A methionine on a loop between helices is the landmark of this site, on an Hpt domain-containing protein from Clostridia. The binder is a 117-residue nanobody, numbered sequentially along its chain rather than by an antibody scheme. All structures and outcomes here are predictions from models, and none has been checked in the laboratory.

Target sequence: MEKETMLSLERLGVDTESALARFMNNGALYEKFLRRFVQDQNYAALTEAVREGRVQDAFAAAHTLKGVSANLSLTRLTESVSEVVEALRAGDLEAARALMPAVEEAYREITAFLRELPA

Starting nanobody: QVQLQESGGGLVEAGGSLRLSCLGSGLTSLLLLRGWFRQAPGKEREFVASIDLSDGTTNYADSVKGRFTISRDNAKNTVYLQMSSLKPEDTAVYYCAGLLINLGRVWGQGTQVTVSS

Modelled complex:
């Protein structure tokens, strides 16, 4: 993985040291899964379920998105989604809705960067 | 649903060799990578070696390059770490690790390697 790509990820709050350890120093595989994250459907499922008041569906999507983002060391997204997961676990849809703007910002920030990575 | 079990640790003299084995059981088709980490007393767990199960690509920590070799036997669901030219600083608990397709990690229980001078 290019040094400039790693520095840019760090500026976006990605914990690149923990990511490389998790990927056993296979930076190429880590980069491959970062690119695949752009195609992940859990953010869209989360926003739709929250909008429609489907608490259980929203929890499932948020919980999965938290797991995927954590495993890629996307710290800002993981932290914001974790708050939504806890609100939905408590059945508090209004709290979840209030937390969604932070999730959207973190998601759009990282996915905009990932879409621009050279092949 | 994936379990990893190490074997082959022990006491060896400096300059000697040892081969560690890591047997995988359960849904081993879920594994993307297998590897070895080690933890010396008072130190953080550190990466040693890994092998990409799709293409066989290996990675090594700088401290072990040229002395350790990771390999696999897919028919036996086993990954090996051949250690040679062992030094006292290689003394550690060695852990087998796997990276799953959901990017979760699984660990073995560890095997002690002690290198005497």

That methionine, Met24, shares its loop with Asn25 and Asn26. The target's neighbouring helices supply Ala21, Arg22, Phe23, Leu29, Phe33, Asn71 and Leu72. At the start, the nanobody surrounds Met24 with Leu33 of CDR1, Ser50 of CDR2 and the framework residues Phe37 and Phe47, while leucines from CDR1 and CDR3 cover the target's phenylalanines. Each round is compared with the baseline, the best design up to that point.

The first round puts isoleucine in place of Ser50 in CDR2 and glutamine in place of Arg105 in CDR3, and the pair is expected to hurt badly. Ser50 rests against the target's Met24 and hydrogen-bonds to its backbone, a bond isoleucine's side chain cannot make. Arg105 lies against the target's Arg22 and bonds to the backbone of Ala21. The variant has no reliable docked position, and the two changes cannot be judged separately.

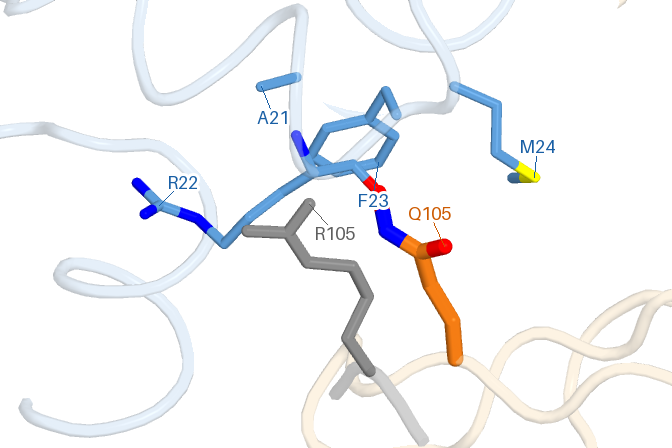
Glutamine (orange, the new side chain) in place of Arg105 (gray, the old), with target Ala21, Arg22, Phe23 and Met24 in blue. These views use one predicted model apiece and draw its polar contacts as dashes; the text goes by what most predictions agree on, which may be fewer bonds.

Asparagine in place of Ser50, on its own, is predicted to be strongly deleterious. Asparagine can still donate a hydrogen bond, yet the model no longer settles on a binding mode. Polarity alone is evidently not enough: the space beside the target's Met24 probably calls for serine's short reach.

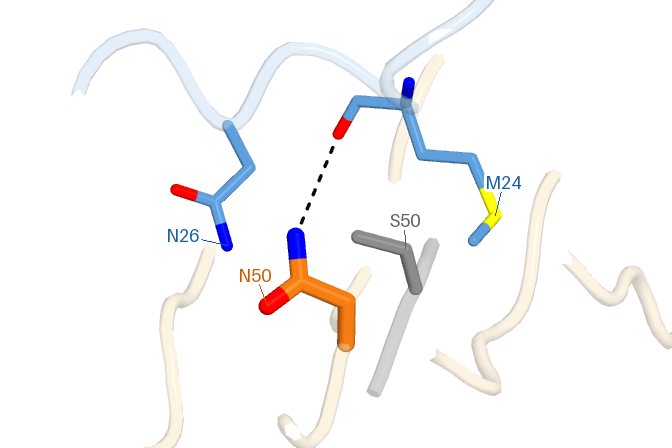
Asparagine in place of Ser50, with target Met24 and Asn26.

With phenylalanine in place of Leu99 in CDR3, the modelled interaction gets much weaker. The leucine sits against the target's Phe23. Two aromatic rings can pair well, but here no dependable complex emerges, suggesting that the spot suits leucine's particular shape.

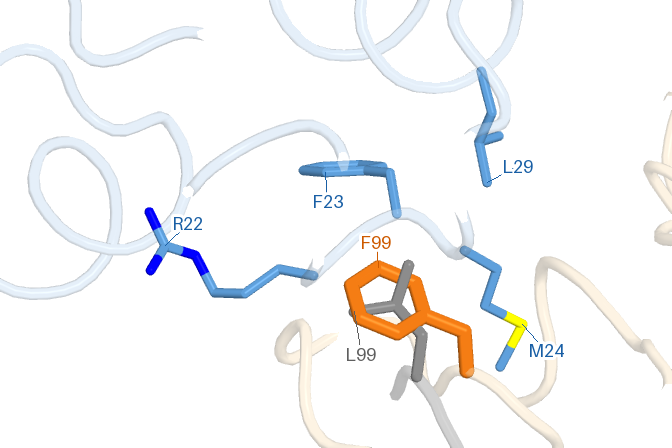
Phenylalanine in place of Leu99, with target Arg22, Phe23, Met24 and Leu29.

Serine in place of Gly98 and tryptophan in place of Gly104, both in CDR3, are expected to give a far weaker binder. The glycines only graze the target, at Met24 and Asn71 respectively, and the variant cannot be placed with confidence. Either new side chain might crowd the interface or reshape the loop.

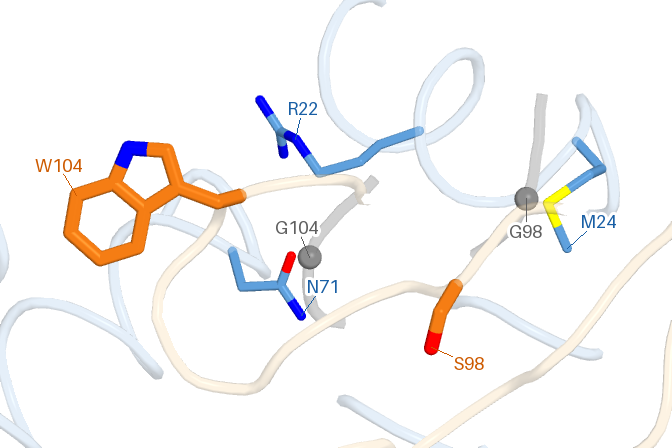
Tryptophan in place of Gly104 and serine in place of Gly98, with target Arg22, Met24 and Asn71.

Glutamate in place of Ser29 in CDR1, together with threonine in place of Arg105, is predicted to be strongly beneficial. Binder position 29 has no lasting contact before or after. Threonine gives up the arginine's bond to the target's Ala21 and only brushes Arg22, but it also removes a positive charge from beside that positive residue. Elsewhere, binder Asp52 loses its hydrogen bond to target Asn26, and binder Leu103 leaves target Leu72. Relief of charge repulsion could outweigh these losses, though neither change is tested alone. Both enter the baseline.

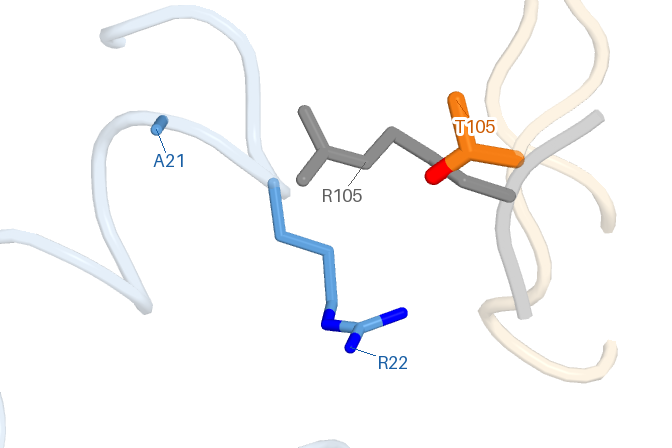
Threonine in place of Arg105, with target Ala21 and Arg22.

The next round combines serine in place of Gly98 with isoleucine in place of Leu99, and is expected to hurt severely. Their predecessors skim the target's Met24 and lean on Phe23 respectively; the variant finds no convincing fit. Isoleucine is as hydrophobic as leucine but branches nearer the backbone, which may matter here. Serine at 98, present in two poor variants now, is just as suspect.

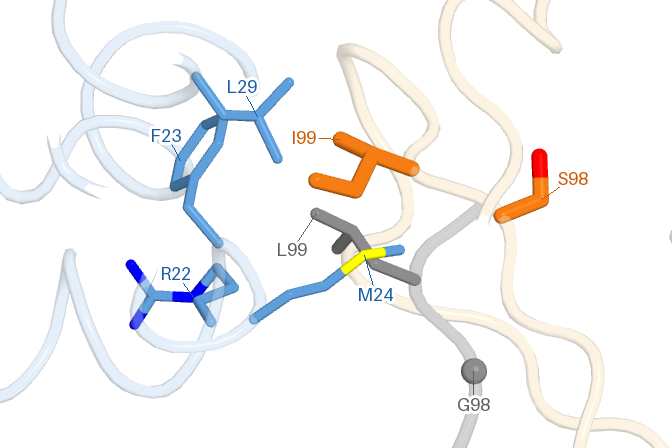
Isoleucine in place of Leu99 and serine in place of Gly98, with target Arg22, Phe23, Met24 and Leu29.

Arginine in place of Gly104 is expected to help. Like the glycine in this baseline, it makes only glancing contact with the target's Arg22. The gains appear elsewhere: binder Leu32 now reaches target Leu29, binder Leu33 reaches Asn26, and binder Leu99 reaches Arg22. The effect therefore seems indirect, perhaps a reseating of CDR3, and it shows that positive charge is acceptable in this part of the loop. Arg104 joins Glu29 and Thr105 in the baseline.

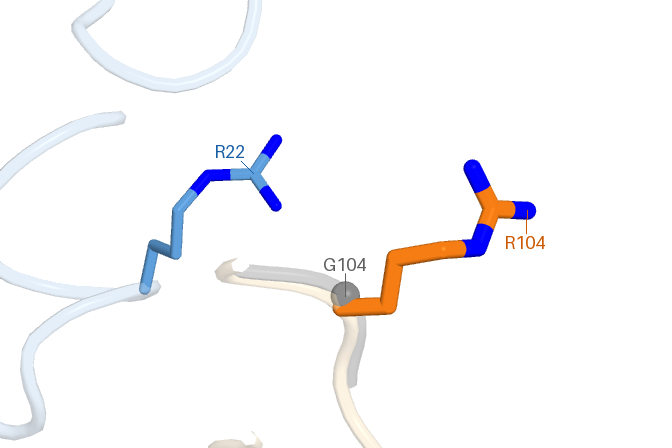
Arginine in place of Gly104, with target Arg22.

Glycine in place of Leu32 and methionine in place of Leu33, both in CDR1, make the modelled interaction far weaker. Leu32 covers the target's Leu29 and Phe33, and glycine has no side chain to do so. Methionine keeps contact with the target's Met24, Asn26 and Leu29 but loses Phe23. Binder Leu31 picks up target Phe33, while the binder's Leu99 loses its contact with target Arg22 and Leu103 its backbone bond to the same residue. Poorer hydrophobic coverage is the likely cost, though its division between the changes is unknown.

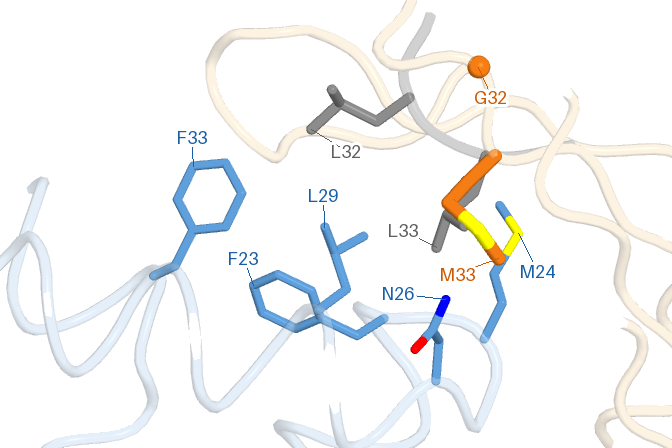
Methionine in place of Leu33 and glycine in place of Leu32, with target Phe23, Met24, Asn26, Leu29 and Phe33.

Valine in place of Thr57 in CDR2 is predicted to be neutral. Neither residue holds a contact with the target, so exchanging a hydroxyl for a methyl has little to act on. The baseline keeps threonine.

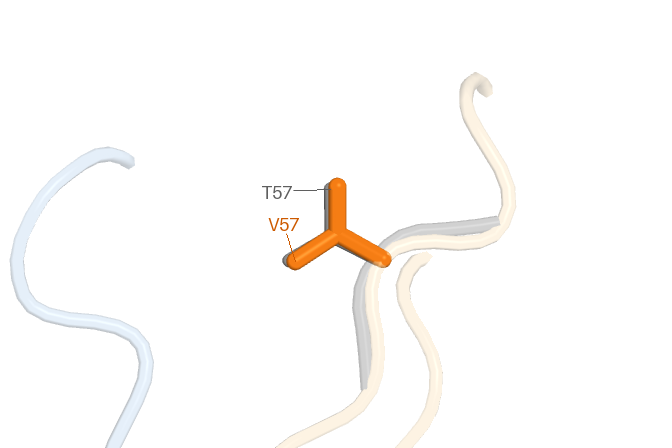
Valine in place of Thr57, with no target residue close enough to draw.

With tyrosine in place of Gly35 in CDR1, the nanobody is expected to be a much weaker binder. The glycine just touches the target's Met24, and the tyrosine variant has no well-defined complex. Glycine's value may be the room it leaves for the methionine, which a large ring would take up.

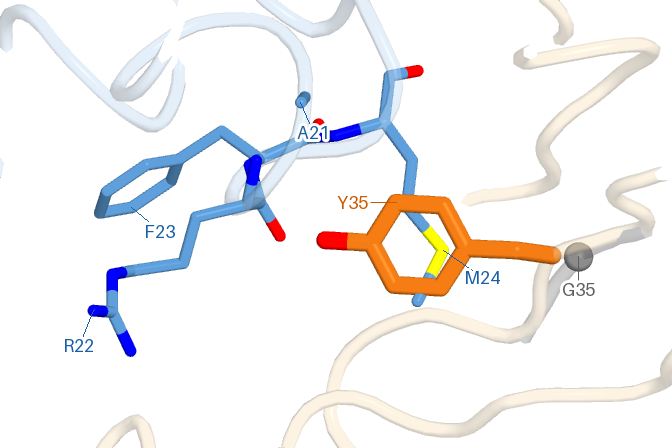
Tyrosine in place of Gly35, laid onto the baseline's pose, with target Ala21, Arg22, Phe23 and Met24.

Asparagine in place of Asp55 in CDR2 leaves the modelled interaction essentially unchanged. This removes a negative charge at a position that engages the target in neither form, and the change is not kept.

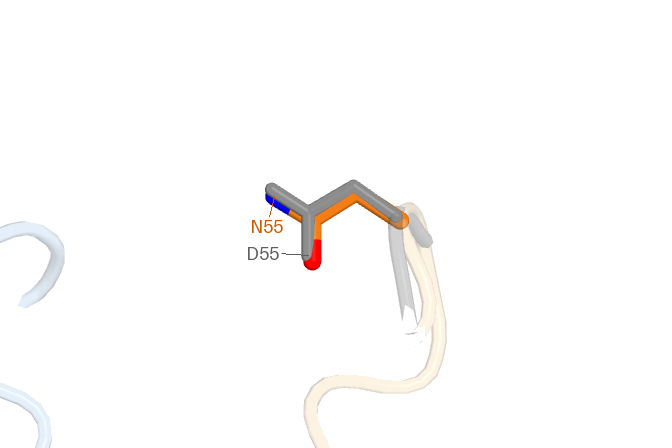
Asparagine in place of Asp55, with no target residue near enough to show.

Aspartate in place of Asn59, also in CDR2, is predicted to be highly deleterious. Asn59 lies against the target's Asn25, and aspartate keeps that contact while adding a hydrogen bond to it. The contacts do not explain the result. One possibility is that partly shielding a carboxylate from water costs more than the new bond repays.

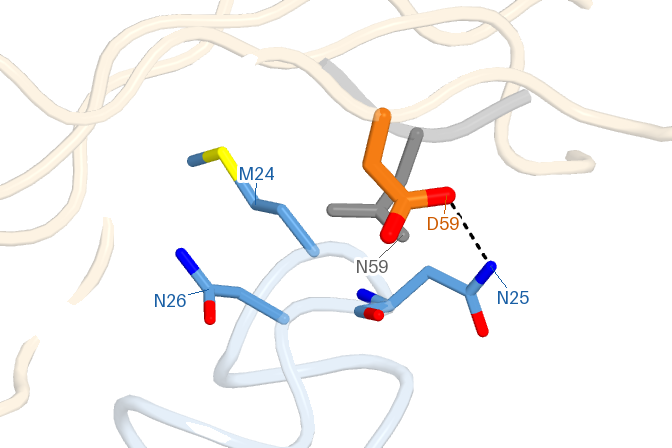
Aspartate in place of Asn59, with target Met24, Asn25 and Asn26.

Alanine in place of Ser54 in CDR2 and threonine in place of Asn102 in CDR3 are together expected to make little difference. Position 54 has no persistent partner on the target. Position 102 bonds to the target's Asn71 through its own backbone, which threonine does just as asparagine did. The baseline stays as it is.

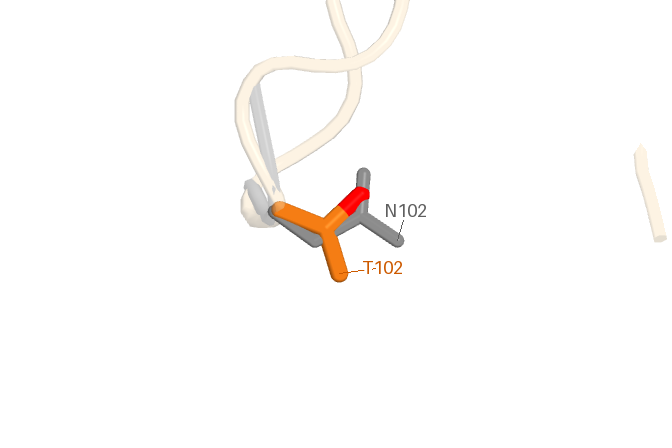
Threonine in place of Asn102, with no target residue drawn.

Valine in place of Thr28 in CDR1 is predicted to be neutral and is not carried forward. Neither side chain stays in touch with the target. Binder Leu32 slips off target Leu29 in this variant, so that particular contact appears dispensable.

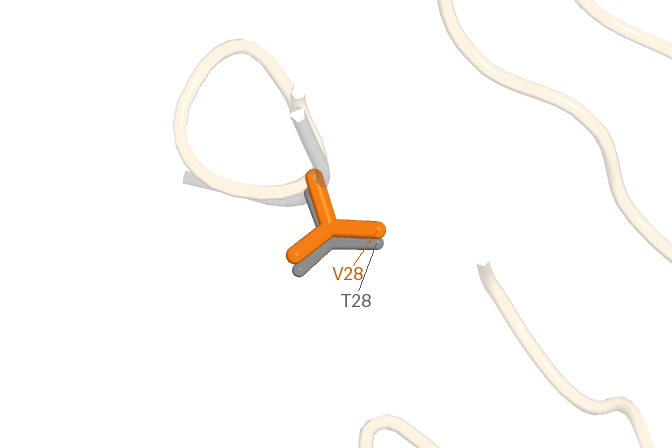
Valine in place of Thr28, with no target residue within drawing range.

Glutamate in place of Leu103 in CDR3 is expected to hurt greatly. The leucine fits against the target's Phe23, Phe33 and Asn71, and its backbone bonds to Arg22. With glutamate, the docking becomes uncertain. A carboxylate is probably a poor match for the faces of two phenylalanines, even with an arginine nearby.

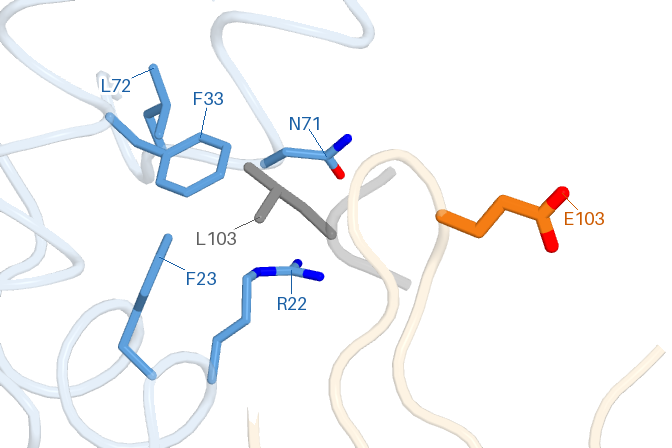
Glutamate in place of Leu103, laid onto the baseline's pose, with target Arg22, Phe23, Phe33, Asn71 and Leu72.

Given alanine in place of Leu33 and phenylalanine in place of Gly35, the modelled interaction weakens sharply, and no trustworthy arrangement is found. Alanine is too short to span the target's Phe23, Met24, Asn26 and Leu29 as the leucine does. Phenylalanine, like the earlier tyrosine, brings a ring into the space by Met24. Either could be enough to account for the result.

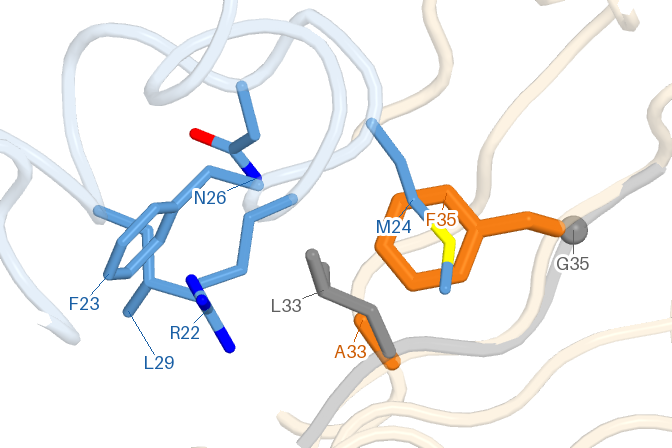
Alanine in place of Leu33 and phenylalanine in place of Gly35, laid onto the baseline's pose, with target Arg22, Phe23, Met24, Asn26 and Leu29.

Tryptophan in place of Ser50, paired with phenylalanine in place of Leu99, is expected to yield a far weaker binder. The baseline has Ser50 bonded to the target's Met24 and Leu99 against Arg22 and Phe23, whereas the variant lacks a credible binding mode. Phenylalanine at 99 has already fared poorly alone, so tryptophan's share is unknown, although its bulk fits the idea of limited room at 50.

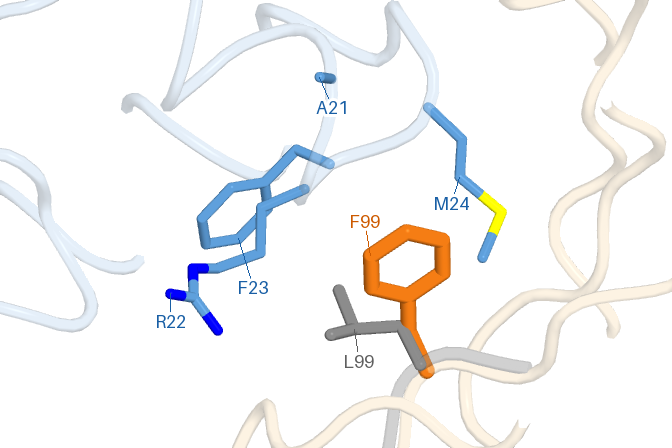
Phenylalanine in place of Leu99, laid onto the baseline's pose, with target Ala21, Arg22, Phe23 and Met24.

Phenylalanine in place of Leu32 and tyrosine in place of Leu103 are predicted to be strongly deleterious. Both rings keep the leucines' packing partners on the target: Leu29 and Phe33 for the first, and Phe23, Phe33 and Asn71 for the second. However, position 103 loses its backbone bond to Arg22, binder Leu33 leaves target Asn26, and binder Asn59 leaves target Asn25. One or both rings may push the nanobody out of its close fit.

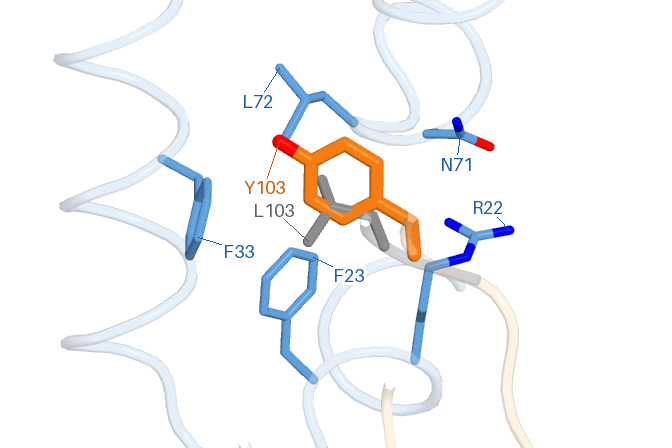
Tyrosine in place of Leu103, with target Arg22, Phe23, Phe33, Asn71 and Leu72.

The best design overall carries glutamate in place of Ser29, arginine in place of Gly104 and threonine in place of Arg105. It is expected to be a much stronger binder than the starting nanobody, and its interface is modelled with confidence.

Final nanobody: QVQLQESGGGLVEAGGSLRLSCLGSGLTELLLLRGWFRQAPGKEREFVASIDLSDGTTNYADSVKGRFTISRDNAKNTVYLQMSSLKPEDTAVYYCAGLLINLRTVWGQGTQVTVSS

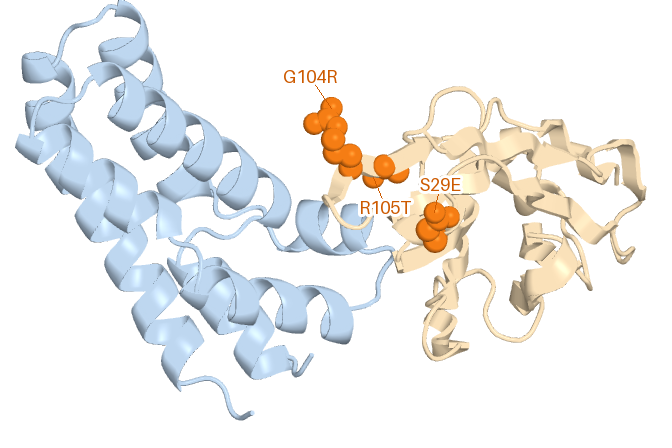
The whole final complex, with the target pale blue, the binder pale orange and the side chains that differ from the start as orange spheres.

The predictions favor a binder that encloses the target's Met24 without crowding it. Leu33, Phe37 and Phe47 provide the hydrophobic walls, a small Ser50 bonds to the methionine's backbone, and Gly35 leaves room. Glycine is also the safer choice at 98, although its replacement is never tested alone. Over the target's Phe23, Leu29 and Phe33, the preferred cover is leucine at binder positions 32, 33, 99 and 103. Every variant that alters one of these fares much worse, though often with a second change present.

At the edges, the models favor neutral Asn59 against the target's Asn25, and backbone hydrogen bonds from binder position 102 to Asn71 and from 103 to Arg22. Near Arg22 they prefer arginine at 104 and a short, uncharged threonine at 105, the latter supported only together with Glu29. Binder positions 28, 54, 55 and 57, and the side chain at 102, tolerate the modest changes tried. The changes to avoid are larger side chains at 35 and 50, aromatic rings in place of the interface leucines, and negative charge at 59 or 103.